# Substitutions in a nanobody against a mycobacterial formyltransferase

The starting design was a 118-residue nanobody modelled against helices and loops of dTDP-4-amino-4,6-dideoxyglucose formyltransferase from Mycobacterium bovis.

Target sequence: MTILILTDNVHAHALAVDLQARHGDMDVYQSPIGQLPGVPRCDVAERVAEIVERYDLVLSFHCKQRFPAALIDGVRCVNVHPGFNPYNRGWFPQVFSIIDGQKVGVTIHEIDDQLDHGPIIAQRECAIESWDSSGSVYARLMDIERELVLEHFDAIRDGSYTAKSPATEGNLNLKKDFEQLRRLDLNERGTFGHFLNRLRALTHDDFRNAWFVDASGRKVFVRVVLEPEKPAEA

Starting design: ELQLVESGGGLVQAGGSLTVSCAASGRLFDVLNAGWSRQAPGKERELVAVIVISGIPLYADTVKGRFTISRDNAKNTLYLQMNSLKPEDTAMYYCAARSLRSPFEKYWGQGTQVTVSG

Computed backbone of the complex, before any changes:
Amino acid sequence: MTILILTDNVHAHALAVDLQARHGDMDVYQSPIGQLPGVPRCDVAERVAEIVERYDLVLSFHCKQRFPAALIDGVRCVNVHPGFNPYNRGWFPQVFSIIDGQKVGVTIHEIDDQLDHGPIIAQRECAIESWDSSGSVYARLMDIERELVLEHFDAIRDGSYTAKSPATEGNLNLKKDFEQLRRLDLNERGTFGHFLNRLRALTHDDFRNAWFVDASGRKVFVRVVLEPEKPAEA
Amino acid sequence: ELQLVESGGGLVQAGGSLTVSCAASGRLFDVLNAGWSRQAPGKERELVAVIVISGIPLYADTVKGRFTISRDNAKNTLYLQMNSLKPEDTAMYYCAARSLRSPFEKYWGQGTQVTVSG
Repeated sequence: MTILILTDNVHAHALAVDLQARHGDMDVYQSPIGQLPGVPRCDVAERVAEIVERYDLVLSFHCKQRFPAALIDGVRCVNVHPGFNPYNRGWFPQVFSIIDGQKVGVTIHEIDDQLDHGPIIAQRECAIESWDSSGSVYARLMDIERELVLEHFDAIRDGSYTAKSPATEGNLNLKKDFEQLRRLDLNERGTFGHFLNRLRALTHDDFRNAWFVDASGRKVFVRVVLEPEKPAEA
Repeated sequence: ELQLVESGGGLVQAGGSLTVSCAASGRLFDVLNAGWSRQAPGKERELVAVIVISGIPLYADTVKGRFTISRDNAKNTLYLQMNSLKPEDTAMYYCAARSLRSPFEKYWGQGTQVTVSG
């Protein structure tokens, strides 16, 4: 059993290395647009014949390159996604779930021709607390992802799982939908709850996601700090 | 359970053409990835061409444009049409098939020799 792992994410790469150490016979690459230092690149669109011949399984761990149809048809392809499919499929699921109250979590699924859409192998929900930001939810999602992948790895490798399509199509968010959230309209009307959810959904470590334009035409970036009265359990 | 039998190999002059065939018994090619690999004396086996379940053909760069893989599902037979043959194409040509479902077995034929003189 020879496995190809494709990842463009530092946390997912750490998991891939741990899997490689435990099970052997795996190759780990990033996509052509990945930014992981020292990780070799694989352009799956250019190497379909080689991949289909060499590998028994292709795992996508936060890979940013879309898999071509010939790859999906030629080798078993499985994705690990930090979302709770079919809710808020696509970009930054925790951002949209903080805003709209839909579930977030980790989904392991077979790849089909639609983004984060194929039959579900395993899922685990991540609770969102009122003091969470995108960054804090994402940190827990990475822990859940590691646990869920390790628990199910033997079944994923052997194909001994039963995958089930979701009952609904859910909804899909694209990069443009996130970009539309970033600009804050100072004249927007709403509740404090609405605005707090928007600001904490856009707060992720030191990223400058949320911004507004002041009366002088200057761009001003916004992040929030939320603390519960008692420390959350670690 | 699956048996693969190659035929059609032989001696051909450089620049010539040859078709090799692989007949399968026990399982249908339309549920398997099927292809051709070759091994020259003293070299490792290398991929030549593969056709995925949906019928999309894939080729090694060394044969692209000269070789054509095809599948006849009614006859359960895989073909490799080889044109513009070079002495470097001299090898034992093996038919191979792979299941995409557990237990993920690979099947190999015994090979057919292609010799390009020239």

All structures and outcomes here are a model's predictions, plausible but untested by experiment. Numbering is sequential along each chain and follows no antibody scheme; residues belong to the binder unless assigned to the target.

In CDR1, N33 hydrogen-bonded to the backbone of target G74. CDR2 covered target V48, A49, A70, D73 and G74, while framework L47 rested against target A49 and E53. In CDR3, R98 and K106 formed salt bridges with target D56, and F104 lay across a neighbouring patch. Each candidate was made from, and compared with, the best design so far, called the parent.

## L32I and F104G

L32 had no stable contact, whereas F104 touched target M1, R76, D158 and G159. With L32I and F104G in place, the target was predicted to be engaged far better, and this candidate became the parent.

I32 settled against target G74 and V75, while G104 only grazed the surface. I53 gained a backbone-to-backbone hydrogen bond with target D73, and V50 met target V52, although L100 left target G74. The binder apparently reseated itself, but neither substitution could be credited alone.

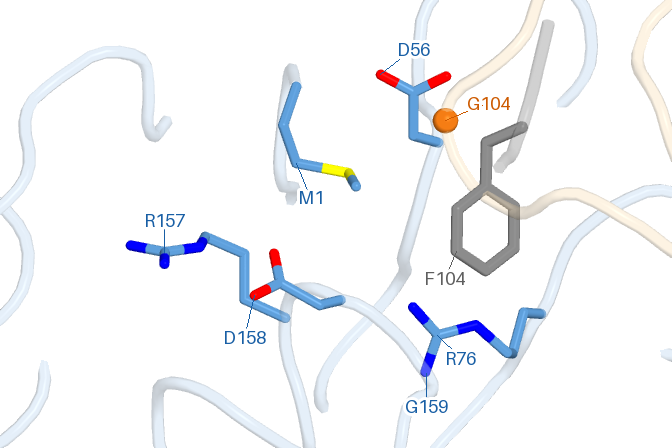
F104G near target M1, R76 and D158, with the old side chain gray, the new residue orange and target residues blue. These views use one predicted model apiece and draw its polar contacts as dashes; the text counts only contacts that most of the models share.

## R98K, R101S and S102R

R98 paired with target D56 and hydrogen-bonded to the backbone of target E53 and Y55; R101 and S102 had no lasting contacts. Per the model, binding after these substitutions probably moved downward, and the parent stayed.

K98 kept the polar contacts but lost the packing against target D56, while S101 and R102 found no partner. These small differences did not identify a cause.

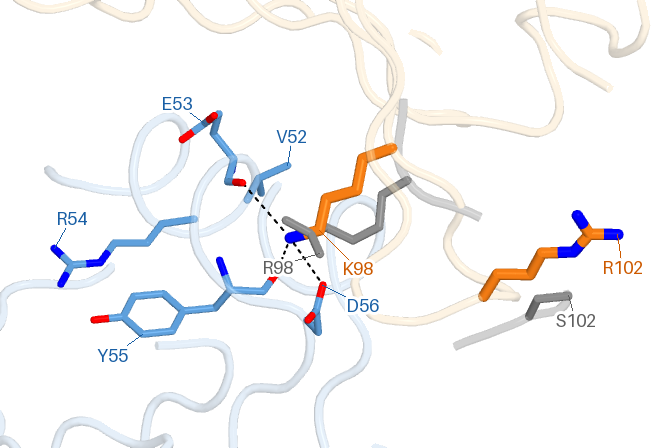
R98K and S102R, with target E53, Y55 and D56.

## I32L, G104F and E105P

I32 touched target G74 and V75, G104 brushed target M1 and D56, and E105 had no regular partner. The substitutions yielded a binder expected to grip about as firmly as the parent, which was retained.

L32 kept isoleucine's contacts, F104 met target R76 and G159, and S102 bonded to the backbone of target D158 and G159. Evidently I32 and G104 were dispensable, at least alongside P105, which may have constrained the loop.

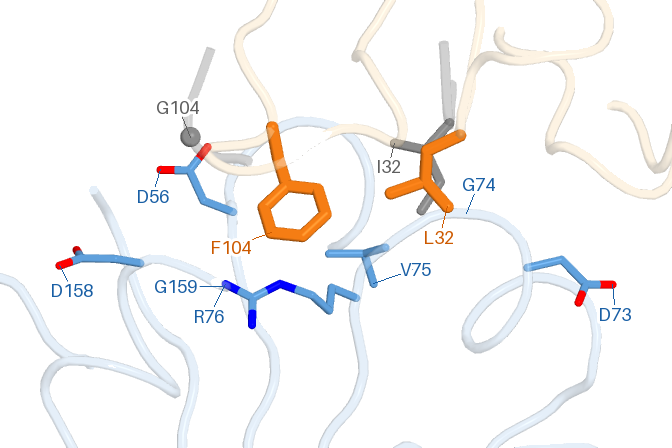
I32L and G104F, with target G74, V75, R76 and G159.

## F29S and R98K

F29 lay outside the interface; R98 held target D56 and the backbone of target E53 and Y55. Relative to the parent, F29S and R98K seemed in the model to favor complex formation, and both were carried forward.

K98 preserved those bonds, added one to the backbone of target V52 and packed against target E53. Lysine's compact ammonium group may suit this cluster of carbonyl oxygens, in which case its earlier probable setback came from the accompanying substitutions. S29, still without contacts, could also have contributed indirectly.

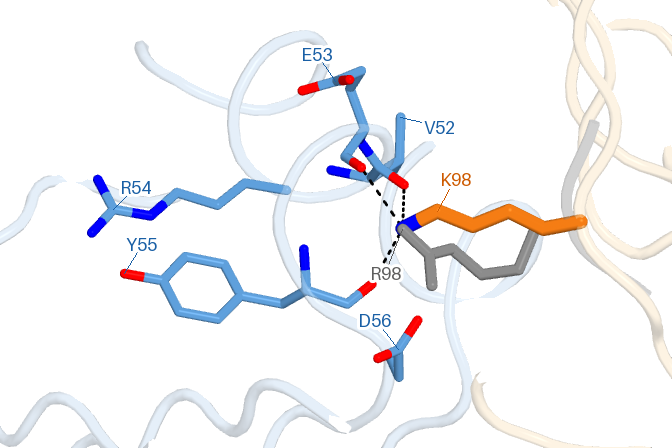
R98K beside target V52, E53, Y55 and D56.

## I32L, K98R and K106R

I32 lay against target G74 and V75, K98 held the carbonyl cluster and target D56, and K106 paired with target E53. With these substitutions, the predicted hold on the target loosened, so the parent remained.

L32 kept its packing and both arginines formed salt bridges, but R98 lacked the backbone bonds to target V52 and Y55. Its broad, flat guanidinium group may have fitted less well despite carrying the same charge.

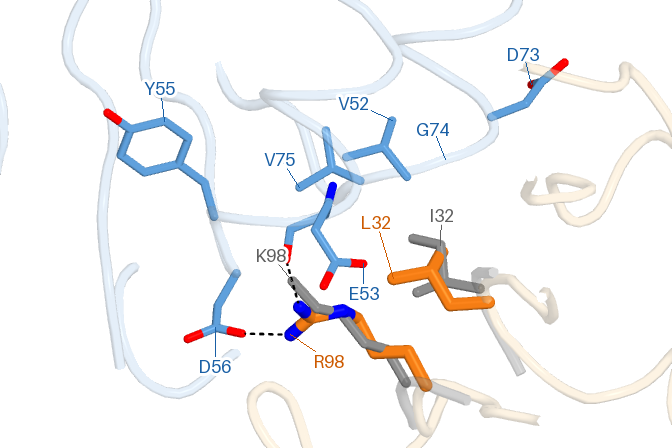
K98R and I32L, with target E53, D56, G74 and V75.

## N33L and I56L

N33 hydrogen-bonded to the backbone of target V52 and G74, and I56 covered target A69 and A70. With both leucines in place, computed engagement was far worse than the parent's, and the candidate was dropped.

No reliable binding arrangement emerged. Leucine's side chain cannot supply asparagine's hydrogen bonds, a plausible cause, though altered branching at position 56 could also have mattered.

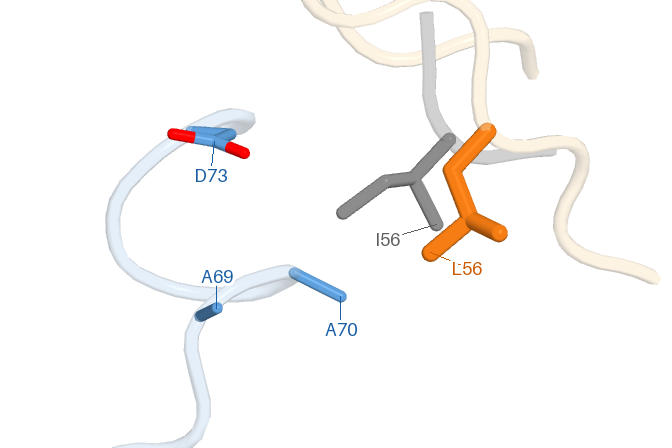
I56L, with target A69, A70 and D73.

## I32L and K98R

I32 contacted target G74 and V75, while K98 occupied the carbonyl cluster beside target D56. Modelled binding after I32L and K98R moved downward, leaving the parent in place.

R98 kept the salt bridge but bonded to the backbone only at target E53, and I53 lost its bond to target D73. A decline therefore did not require K106R.

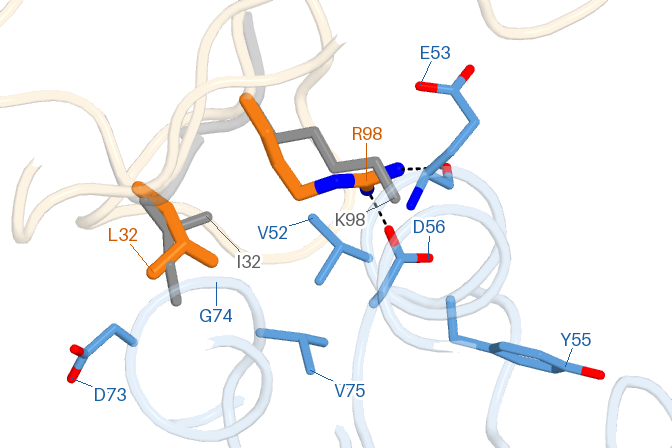
K98R and I32L, with target E53, D56, D73 and G74.

## S54Q, P103Q and G104K

S54 hydrogen-bonded to target D73, P103 skimmed the patch around target R76 and D158, and G104 grazed target M1 and D56. The substitutions yielded a binder predicted to grip far less firmly, and none was kept.

The model could not place it with confidence. Each new side chain was larger, so crowding was possible, as was a change in CDR3 shape.

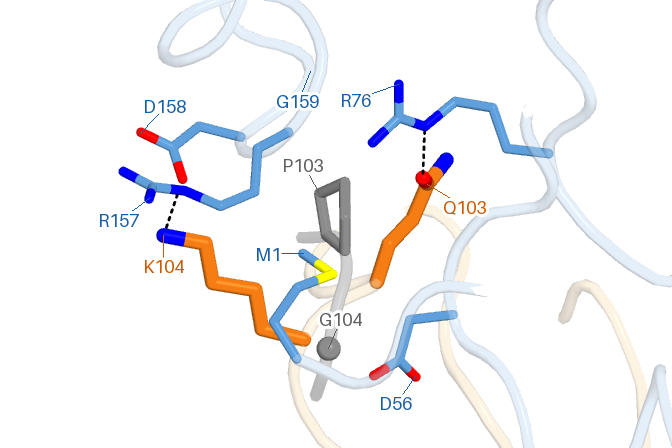
P103Q and G104K, with target M1, D56, R76 and D158.

## I32R, K98R and E105K

I32 rested on target G74 and V75, K98 bound the carbonyl cluster and target D56, and E105 was unengaged. In the prediction, these substitutions disfavored complex formation, and the parent stood.

R32 additionally reached target R76, bringing like charges together. R98 again lacked the bonds to target V52 and Y55, and CDR2 lost contacts with target A69, A70 and D73. Any of these changes might have contributed.

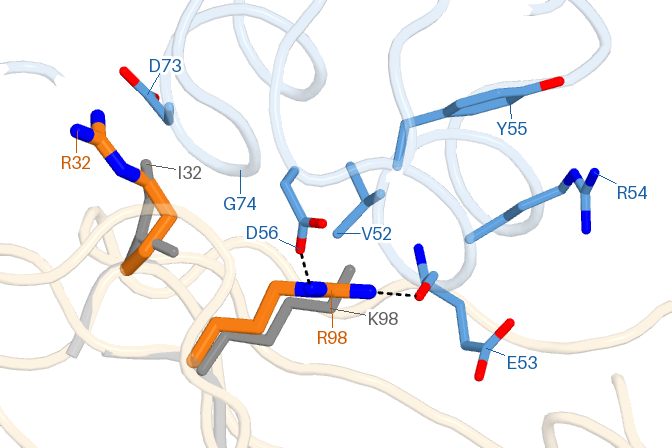
K98R and I32R, with target E53, D56, D73 and G74.

## V31M and E105L

Neither V31 nor E105 touched the target consistently. With V31M and E105L, the computed hold was essentially unchanged, and the parent was kept.

Both new side chains also stayed off the target, which probably explained the tolerance, although N33 gained packing against target V52.

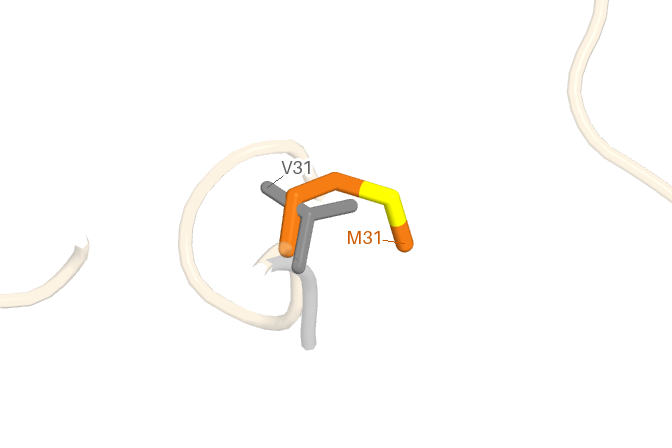
V31M, with no target residue close enough to draw.

## A34S and R101S

A34 and R101 likewise lacked stable contacts. With serine at both positions, the target was predicted to be engaged about as well as by the parent, which remained.

Neither serine found a partner. I32 lost its contact with target V75, apparently at little cost.

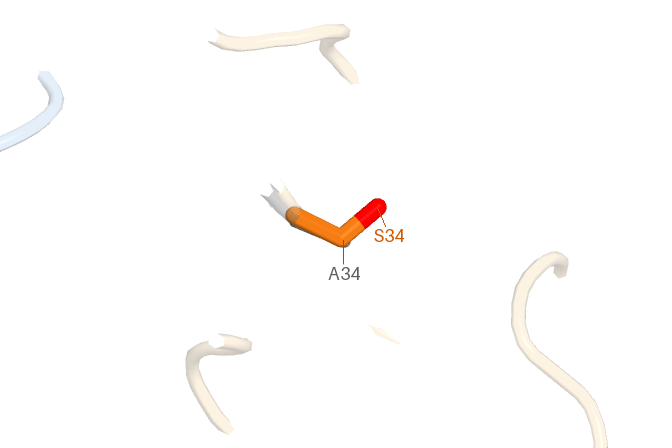
A34S, with no target residue within drawing range.

## I32L, K98R and G104A

I32 covered target G74 and V75, K98 held the carbonyl cluster and target D56, and G104 brushed target M1 and D56. Per the model, binding after these substitutions moved downward, and the parent was retained.

L32 kept the packing and A104 rested against target M1, but R98 made only the salt bridge. Losing its backbone bonds may have outweighed anything the added methyl group offered.

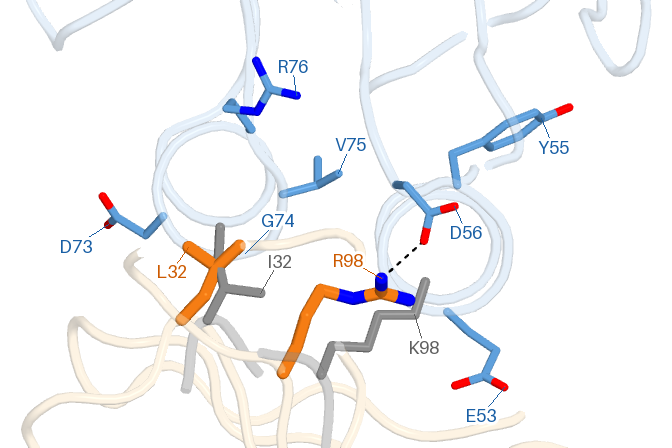
K98R and I32L, with target E53, D56, G74 and V75.

## V31M, R101S and E105L

V31, R101 and E105 made no persistent contacts. Replacing them together yielded a binder expected to grip slightly more firmly, and this candidate became the parent.

The new residues stayed off the target, and the contacts did not explain the small gain.

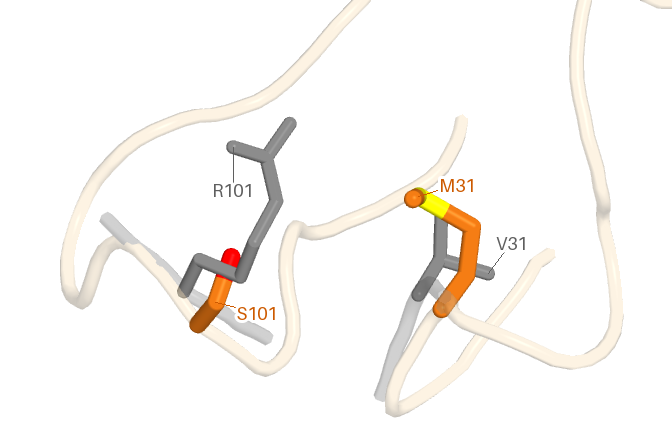
V31M and R101S, with no target residue near enough to show.

## N33Y and L58I

N33 hydrogen-bonded to the backbone of target G74, and L58 lay against target V48, A49 and A70. In the model, N33Y and L58I strongly disfavored complex formation, so the parent stayed.

No dependable placement was found. Tyrosine may have been too bulky for asparagine's position, or isoleucine's branching may have disturbed the fit on the nonpolar patch.

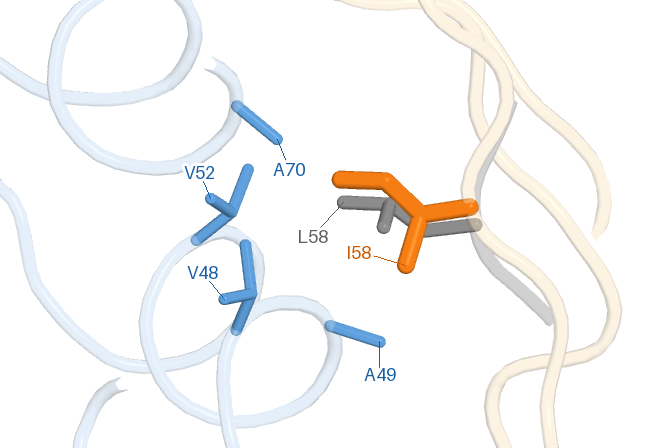
L58I, with target V48, A49, V52 and A70.

## K98R and G104F

K98 bound the carbonyl cluster and target D56, while G104 skimmed target M1 and D56. With K98R and G104F, the predicted hold loosened greatly, and neither was kept.

The binder's position was too uncertain for contacts to be read. R98 and F104 had coexisted in earlier designs, so their cost here probably depended on the surrounding sequence.

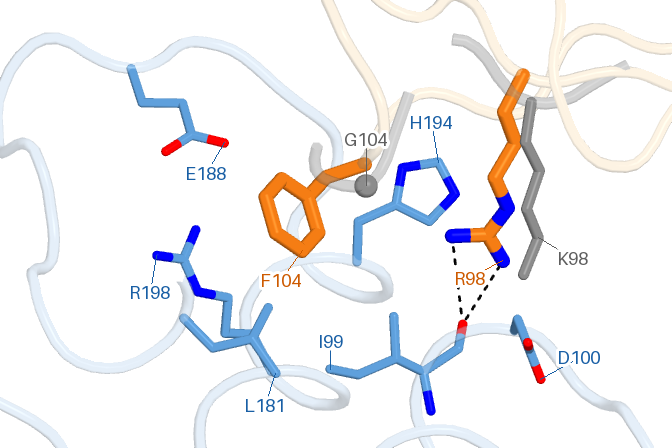
K98R and G104F, with the parent superimposed on the candidate's pose near target I99, D100, E188 and H194.

## I32L and K98R in the updated parent

I32 still touched target G74 and V75, and K98 still held the carbonyl cluster and target D56. With I32L and K98R in place, computed engagement was worse than that of the parent, which was kept.

R98 again lacked the bonds to target V52 and Y55, I53 lost its bond to target D73, and P103 left target R76. Since L32 preserved isoleucine's contacts, arginine was the likelier cause, though it was never tested alone.

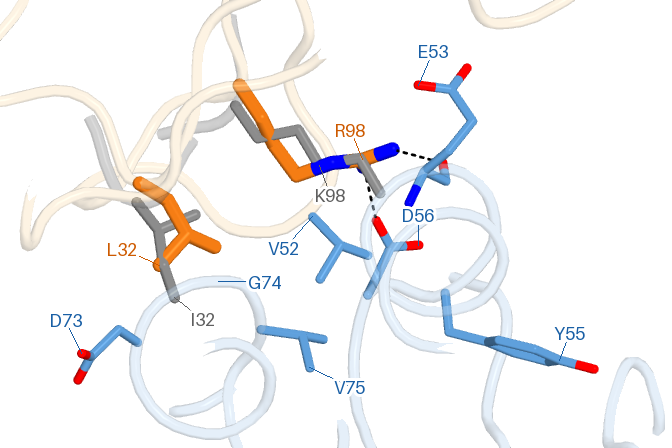
K98R and I32L, with target V52, Y55, D56 and G74.

## The final design

The best design carried F29S, V31M, L32I, R98K, R101S, F104G and E105L. It was predicted to bind far better than the starting design, through a confidently modelled interface.

Final design: ELQLVESGGGLVQAGGSLTVSCAASGRLSDMINAGWSRQAPGKERELVAVIVISGIPLYADTVKGRFTISRDNAKNTLYLQMNSLKPEDTAMYYCAAKSLSSPGLKYWGQGTQVTVSG

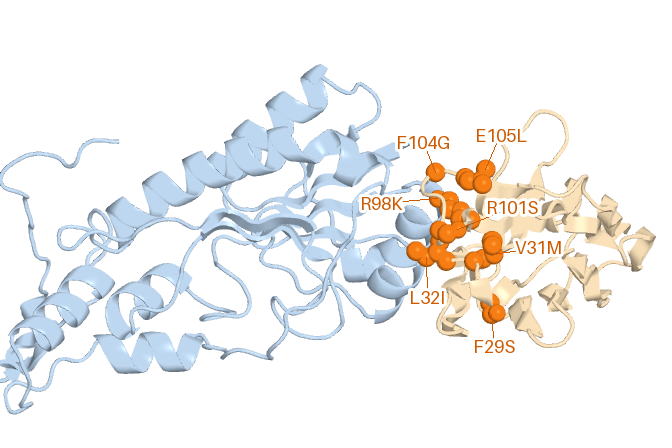
The final complex, with the target pale blue, the binder pale orange and the side chains that differ from the start as orange spheres.

## What this target wants from a binder

The predictions favor lysine at position 98, where it can pair with target D56 and reach the backbone of target V52, E53 and Y55, with K106 supplying a positive charge for target E53. They also favor an aliphatic residue at 32 against target G74 and V75, and compact hydrogen-bonding side chains at 33 and 54, facing target G74 and D73. The backbone of I53 also bonds to target D73, while L47, V50, V52, I56 and L58 provide nonpolar packing on the target's helices and P103 rests on target R76 and D158.

The predictions argue against restoring arginine at 98, placing leucine or tyrosine at 33, and enlarging 54, 103 and 104 together, although each of these warnings comes from combined substitutions. Glycine is the safest choice at 104, where phenylalanine's effect appeared to depend on context. Positions 29, 31, 101 and 105 stayed off the target and seem the freest to vary.